# Reshaping a nanobody's interface with a Faecalicoccus flavodoxin-like protein

The starting design is a nanobody modelled against a flavodoxin-like domain-containing protein from Faecalicoccus. Its framework and CDR1 meet a helix near the target's N-terminus, CDR2 faces an acidic patch beside that helix, and CDR3 lies along a helix near the C-terminus.

Target sequence: MSKKALIVYYSQGSSVAHLKDLILNAVDADVCRIEALEPYPEDHASLVKTVNAQVQKGVDPAYKPVSVDISSYDTIFVGTPNWSGTLALPLRTFLKEHDFANKKVLPFLSHGGAGIENIEKDLHALCPSATICEPFMIQGQTDEETEADLNVWLYANAPDCIE

Starting nanobody: QVQLVESGGGVVQPGRSLRLSCAASGFTISDYKMGWYRQAPGKQRELVAIIRKRGRRTNYADSVKGRFTISRDNSKNTMYLQMNSLKPEDTAVYYCAAFRLLGPYNWKNYWGQGTQVTVSS

Predicted structure:
């Protein structure tokens, strides 16, 4: 019998949301979407400017209330775009506010070309007693090979959650 | 030969309901997780709803929660999507899909050809 996982993610565009859908095709999971309390601009240049300013000032932007109990799960997928070298900032706020001790954390992310940068390091700092697994990442949007690659990663890192 | 066939699409006014069916042949859906996806013109295909093998656990896209209900009848080898309170943004081709991951290089994904749902005045 499969164990139920939790997927916590932030998606501004569609790439991280598509990765989440692909995970759901294989894995028994509950889904928690993090939404910024104050929406970010849809325009890319404005988004980057806003995020850079928030990172520079050390701002922890609020997210819309969620009803989730982290203690109910052993395996937690964490999905994020790369924002100025780190996780999406409302997701960082969520991670700071919850306890991930003794959890297995499976990162999945999309990036514009800079790769993972500080995301793995920042996850270790945000979830210090968790086991942080090898991240799955894509550049830009999902493509025809993404599902096959993701399924290999799921089998390697979360076989007990595969349905 | 494996086949998934959708039916029940059509043109309806906003606020009305449709029920989609997905009939499977050449395999038994009882071993598969099943889902409905949709694709609007110019957009990427998105997950609408997914249902576990035994039908107890479901996941829905936020945009359809409370309005759509996925169900399955393994004895009839058929999955359903009840779509209530339809909105123009629900206009899309709806695809039935079945998924089974058997190993790191061994998975089965089956897709139907799709059925059009159009919600307009």

All structures here are computed, and the effect of each substitution is inferred from them rather than measured. Numbering runs sequentially along each chain, without an antibody scheme. Each design is built on and compared with the baseline, meaning the best design so far.

## CDR3 and CDR2 across the helices and acidic patch

Would the nanobody be expected to bind better or worse after Phe99 to Trp and Asn109 to Gly? In CDR3, Phe99 rests against the target's Asn25, and Asn109 hydrogen-bonds to its Glu147.

Far worse, the prediction says, with no reliable bound pose. Tryptophan may be too bulky, and glycine has no side chain to reach Glu147, but the two effects cannot be separated.

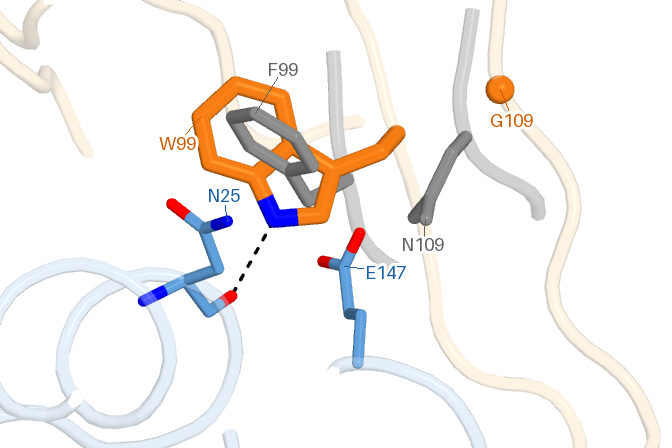
Phe99 to Trp and Asn109 to Gly near Asn25 and Glu147, with old side chains gray, new ones orange and target residues blue. Only one of the repeated predictions is pictured each time, with dashes for its possible hydrogen bonds; the discussion ignores those that don't recur across predictions.

Before ordering Arg52 to Lys with Gly103 to Arg, should one expect binding to suffer? Arg52 forms salt bridges with the target's Asp28 and Glu163 and hydrogen-bonds to Ser2, while Gly103 grazes its Tyr155.

Yes, predicted binding suffers badly, and the nanobody's placement becomes uncertain. Lysine keeps the positive charge, so its shorter reach or the new bulk at 103 may be responsible.

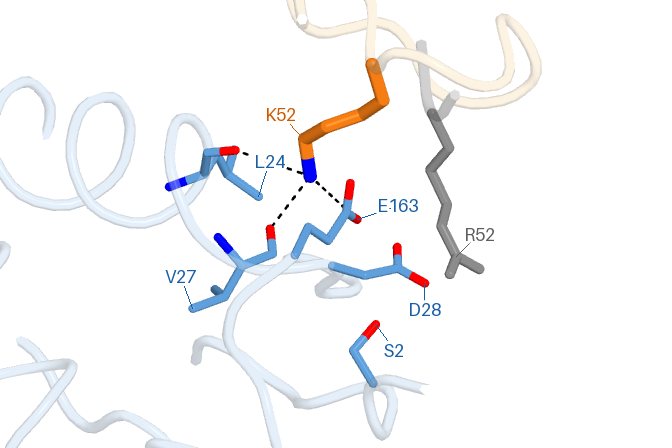
Arg52 to Lys, with target Ser2, Asp28 and Glu163.

If the baseline acquires Arg52 to Tyr and Leu101 to Gln, which way does modelled binding move? Arg52 pairs with the acidic patch, and Leu101 lies against the target's Asn151 and Ile162.

Most likely a long way down. No dependable pose emerges, but losing the salt bridges and making a hydrophobic contact polar could each contribute.

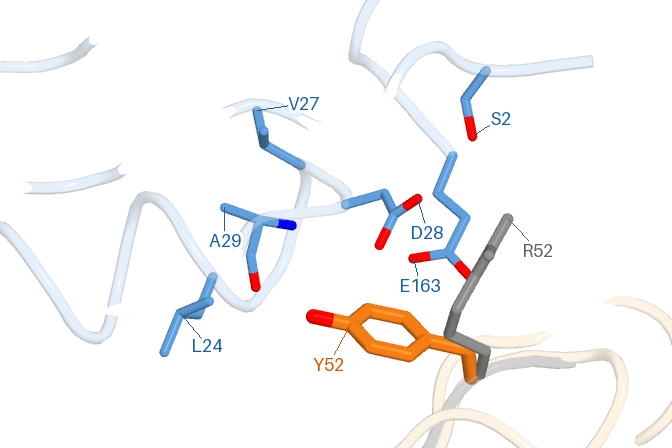
Arg52 to Tyr, overlaid on the baseline pose near target Ser2, Asp28 and Glu163.

Are Ile50 to Tyr and Gly103 to Ile any cause for worry? Both original residues make only glancing contact with the target, Ile50 at Leu24 and Asn25 and Gly103 at Tyr155.

Yes, binding is predicted to worsen sharply, leaving no convincing complex. Both substitutions add volume, and a light contact need not mean there is room to spare.

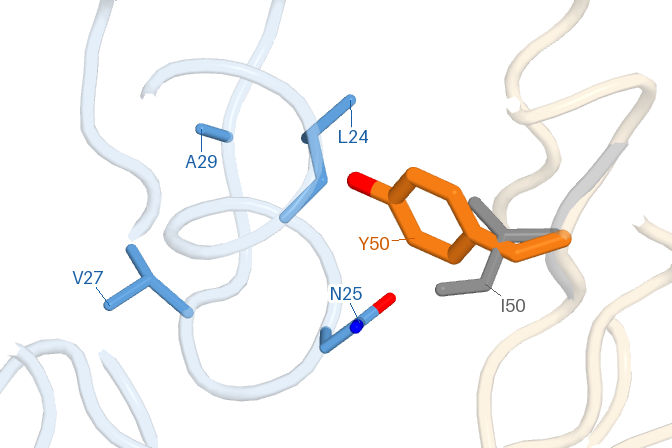
Ile50 to Tyr, overlaid on the baseline pose near target Leu24 and Asn25.

What happens to predicted affinity with Ile50 to Arg alone, at that same spot beside the target's Leu24 and Asn25?

It falls steeply, and the pose is unresolved. Arginine and tyrosine are both larger and more polar than isoleucine, which suggests that this site suits a compact, nonpolar side chain.

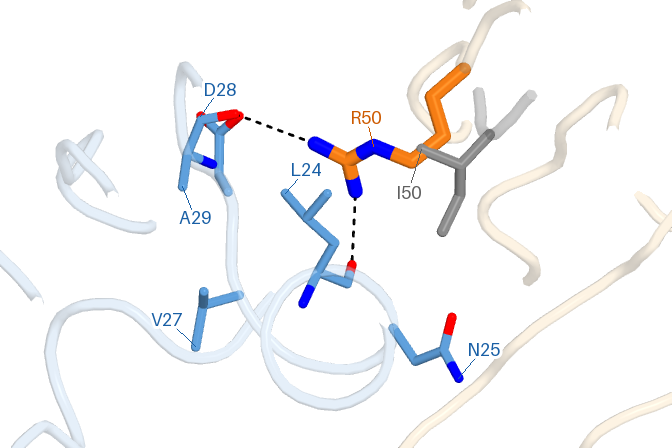
Ile50 to Arg, with target Leu24, Asn25 and Asp28.

Would computed binding be better or worse after Pro104 to Leu and Trp107 to Asn? On the target's C-terminal helix, Pro104 meets Tyr155 and Trp107 covers Ala148.

Much worse, apparently, with no trustworthy model of the complex. A small amide probably cannot replace tryptophan's broad ring, though the leucine may share the blame.

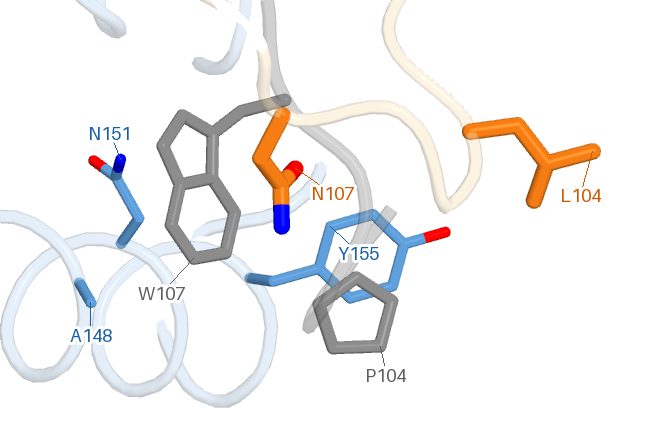
Pro104 to Leu and Trp107 to Asn, overlaid on the baseline pose near target Ala148, Asn151 and Tyr155.

Does Arg52 to Asn with Lys53 to Arg hurt predicted binding? Arg52 engages the target's Ser2, Asp28 and Glu163, and Lys53 also leans on Glu163.

No, it is predicted to help greatly, and this design becomes the baseline. Asn52 and Arg53 only brush Glu163, the salt bridges from position 52 disappear, and the nanobody's Lys33 loses its packing against target Asn25. These contacts do not explain the gain, and neither substitution can be credited alone.

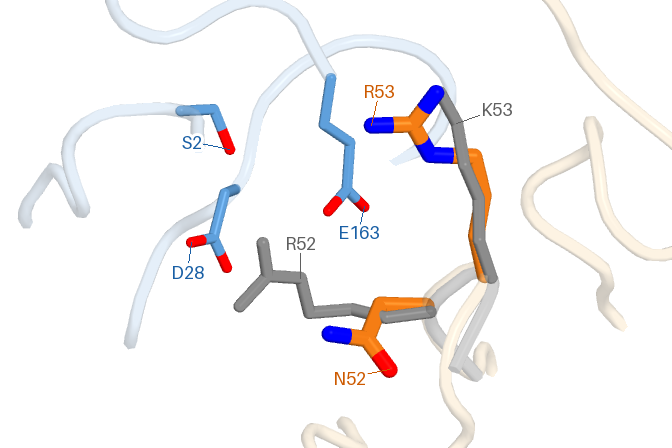
Arg52 to Asn and Lys53 to Arg, with target Ser2, Asp28 and Glu163.

Suppose this new baseline takes on Gly103 to Phe and Trp107 to Leu: where does modelled binding go? Gly103 skims the target's Tyr155, and Trp107 sits on its Ala148.

Sharply downward, most likely, with no settled pose. Leucine is hydrophobic but covers less surface than tryptophan, while phenylalanine may crowd the helix or strain a turn that needs glycine's flexibility.

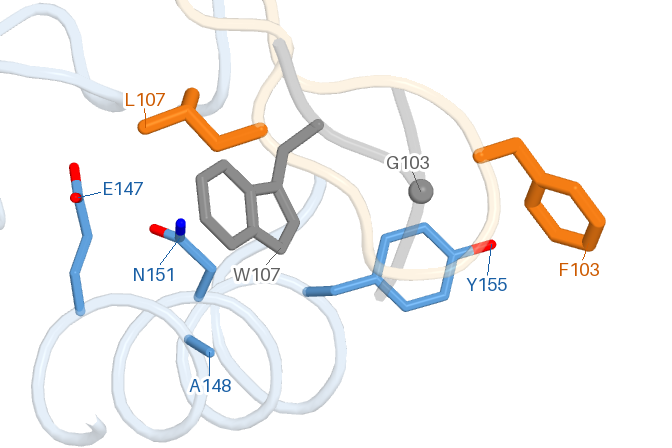
Gly103 to Phe and Trp107 to Leu, with target Ala148, Asn151 and Tyr155.

Should Arg53 to Tyr with Asn59 to Phe raise concern? Arg53 lightly contacts the target's Glu163, while Asn59 rests on its Leu24 and hydrogen-bonds to the backbone of Ala29.

Yes, expected binding drops heavily, and the complex cannot be modelled with confidence. The pair removes a positive charge near the acidic patch and a side chain that hydrogen-bonds, and either new ring might fit poorly.

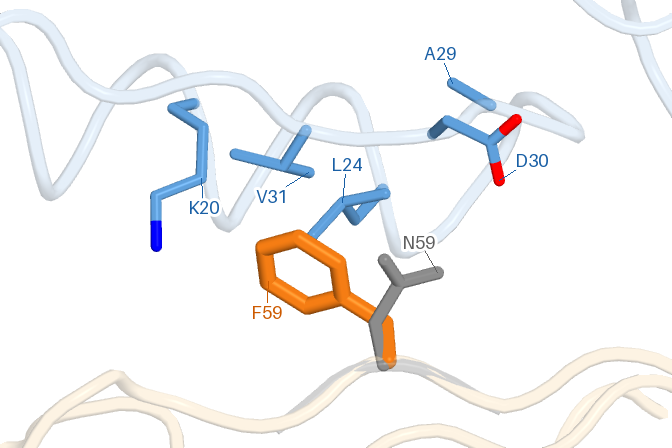
Asn59 to Phe, overlaid on the baseline pose near target Leu24, Ala29 and Asp30.

How does predicted affinity respond to Gly103 to Phe with Trp107 to Asn? Again, the glycine sits at the edge of target Tyr155 and the tryptophan over Ala148.

It plunges, with no clear binding arrangement. Alongside Phe103, neither a polar nor a nonpolar replacement at 107 holds up, so the cause could be the phenylalanine, the missing tryptophan or both.

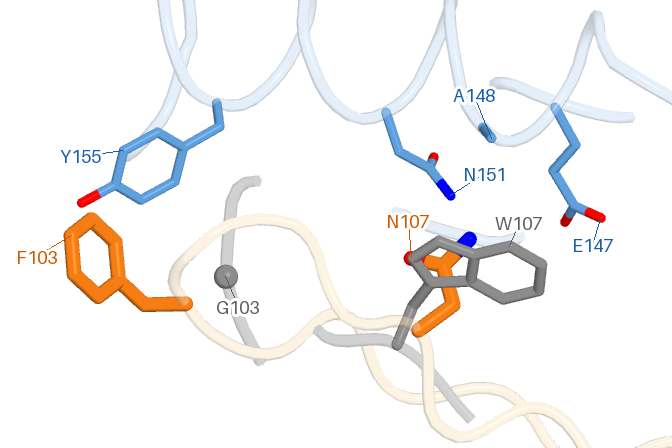
Gly103 to Phe and Trp107 to Asn, with target Ala148, Asn151 and Tyr155.

## Around the end of the N-terminal helix

Would Lys33 to Ala make modelled binding better or worse? This CDR1 lysine hydrogen-bonds to the target backbone at Leu24 and Val27 and forms a salt bridge with Glu163.

Far worse, by the prediction, and the nanobody no longer docks convincingly. The end of a helix exposes backbone carbonyls that welcome a positive charge. Lysine probably anchors the nanobody there, which alanine cannot do.

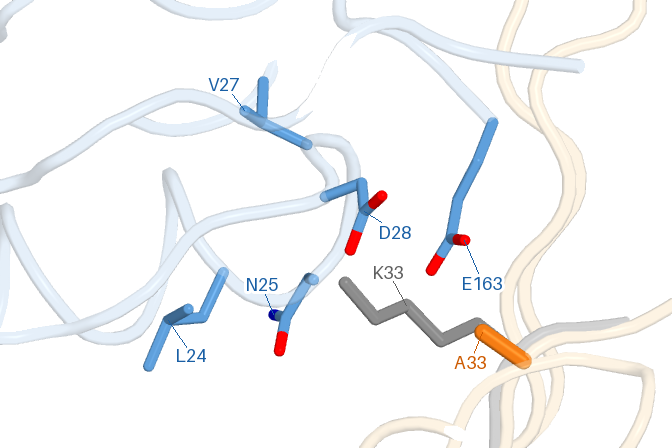
Lys33 to Ala, overlaid on the baseline pose near target Leu24, Val27 and Glu163.

Before Gly55 to Ser goes on an order sheet, is it expected to hurt binding? Gly55, in CDR2, has no consistent contact with the target.

No, predicted binding improves, and Ser55 joins the baseline. The serine only grazes target Glu163, but other contacts shift. Asn52 gains a hydrogen bond to target Asp28, the Arg53 backbone gains one to Glu163, and Lys33 again packs against target Asn25, while Arg57 loses its packing on Asp28. Serine is less flexible than glycine and may steady the loop in a useful shape.

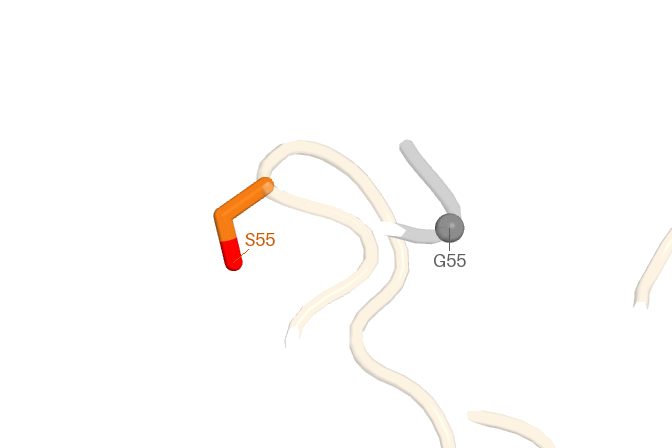
Gly55 to Ser, with the previous nanobody overlaid on the new pose and no target residue close enough to draw.

If the baseline acquires Phe99 to Leu, replacing the ring that lies on target Asn25, in which direction does computed binding move?

Well downward, most likely. Leu99 still meets Asn25 and Lys33 gains packing against target Glu163, but the backbone of framework Leu47 loses its hydrogen bond to target Asp21. The smaller side chain may change how the nanobody seats. The design carrying Trp99 also fares poorly, consistent with a site fitted to phenylalanine.

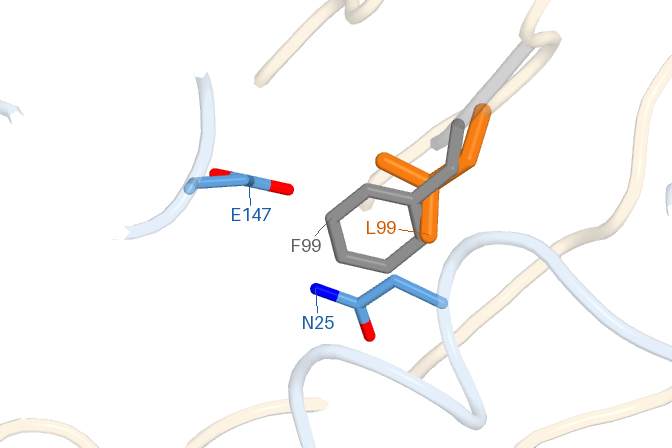
Phe99 to Leu, with target Asn25 and Glu147.

## The acidic patch and neighboring helices

Is there reason to worry about Asn59 to Glu with Pro104 to Met? Asn59 contacts the target's Leu24 and the backbone of Ala29, and Pro104 touches its Tyr155.

No, the pair is predicted to enhance binding, and both substitutions enter the baseline. Met104 stretches across target Val152, Tyr155 and Ala156, a largely nonpolar surface suited to a flexible hydrophobic chain. Glu59 gives up the asparagine's contacts and sits near the like-charged target Asp30. The wider packing may outweigh that repulsion, but neither substitution is tested alone.

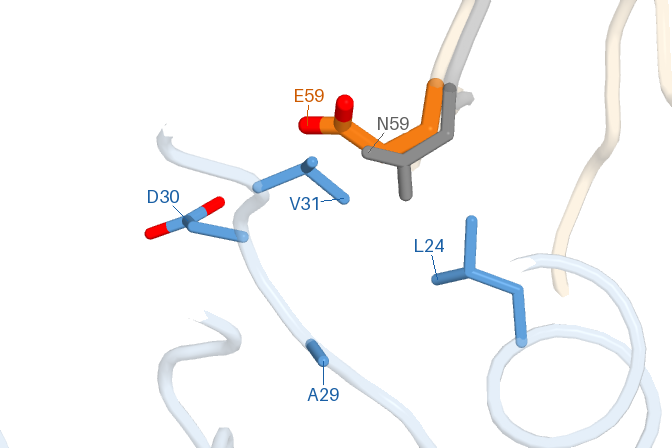
Asn59 to Glu, with target Leu24, Ala29 and Asp30.

What happens to expected affinity when Arg53 to Glu is introduced? Arg53 lies against the target's Glu163 and hydrogen-bonds to it through its own backbone.

Predicted affinity falls far below the baseline, and no credible pose remains. Reversing the charge probably sets up repulsion with Glu163.

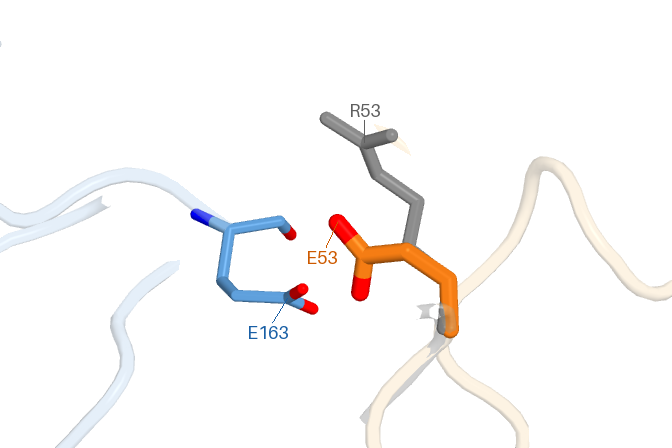
Arg53 to Glu, overlaid on the baseline pose near target Glu163.

Would the nanobody be predicted to bind better or worse after Lys33 to His and Arg57 to Ile? Lys33 holds the target backbone at Leu24 and Val27. Arg57 forms salt bridges with target Asp28 and Asp30, hydrogen-bonds to the Ala29 backbone and lies against the like-charged Lys4.

Much worse, it appears, and the modelled placement is unreliable. Histidine is shorter than lysine and mostly uncharged, and isoleucine cannot form salt bridges, so either could account for the drop.

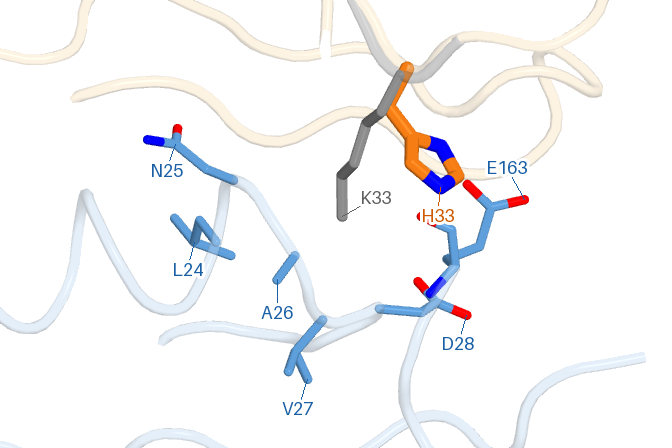
Lys33 to His, overlaid on the baseline pose near target Leu24, Asn25 and Val27.

## The whole interface

The highest-ranked design carries Arg52 to Asn, Lys53 to Arg, Gly55 to Ser, Asn59 to Glu and Pro104 to Met. It is predicted to bind far better than the starting design, with a confidently modelled interface.

Its sequence: QVQLVESGGGVVQPGRSLRLSCAASGFTISDYKMGWYRQAPGKQRELVAIINRRSRRTEYADSVKGRFTISRDNSKNTMYLQMNSLKPEDTAVYYCAAFRLLGMYNWKNYWGQGTQVTVSS

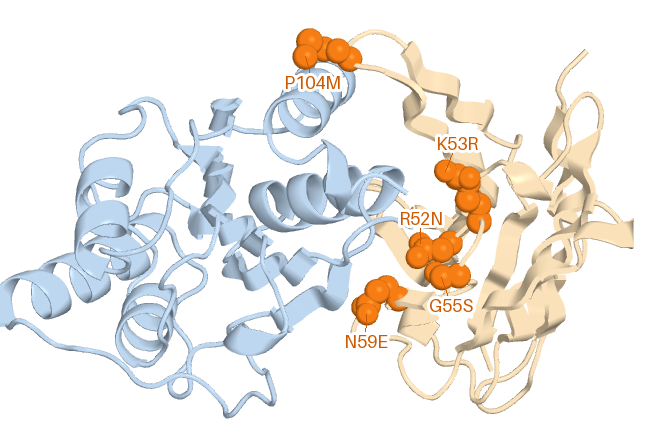
The final complex, with the target pale blue, the nanobody pale orange and side chains that differ from the start as orange spheres.

At the target's N-terminal helix, the predictions favor a nanobody with lysine at 33 to meet the backbone, phenylalanine at 99 against Asn25 and a compact, nonpolar residue at 50. A single substitution at each is very costly. Framework Tyr37, Gln44 and Leu47 also contact this helix but are never varied.

At the acidic patch, they favor a CDR2 with Asn52, Arg53 and Ser55, and with Arg57 reaching target Asp28 and Asp30. An acid is best avoided at 53, although one is tolerated at 59 in the company of Met104.

Along the C-terminal helix, they favor broad hydrophobic cover from the nanobody's Leu101, Met104, Tyr105 and Trp107, with glycine at 103 and Asn109 bonding to target Glu147. This evidence is less direct, since Tyr105 is never varied and the others change only in pairs. Still, every design that enlarges position 103 or replaces Trp107 is predicted to bind far worse.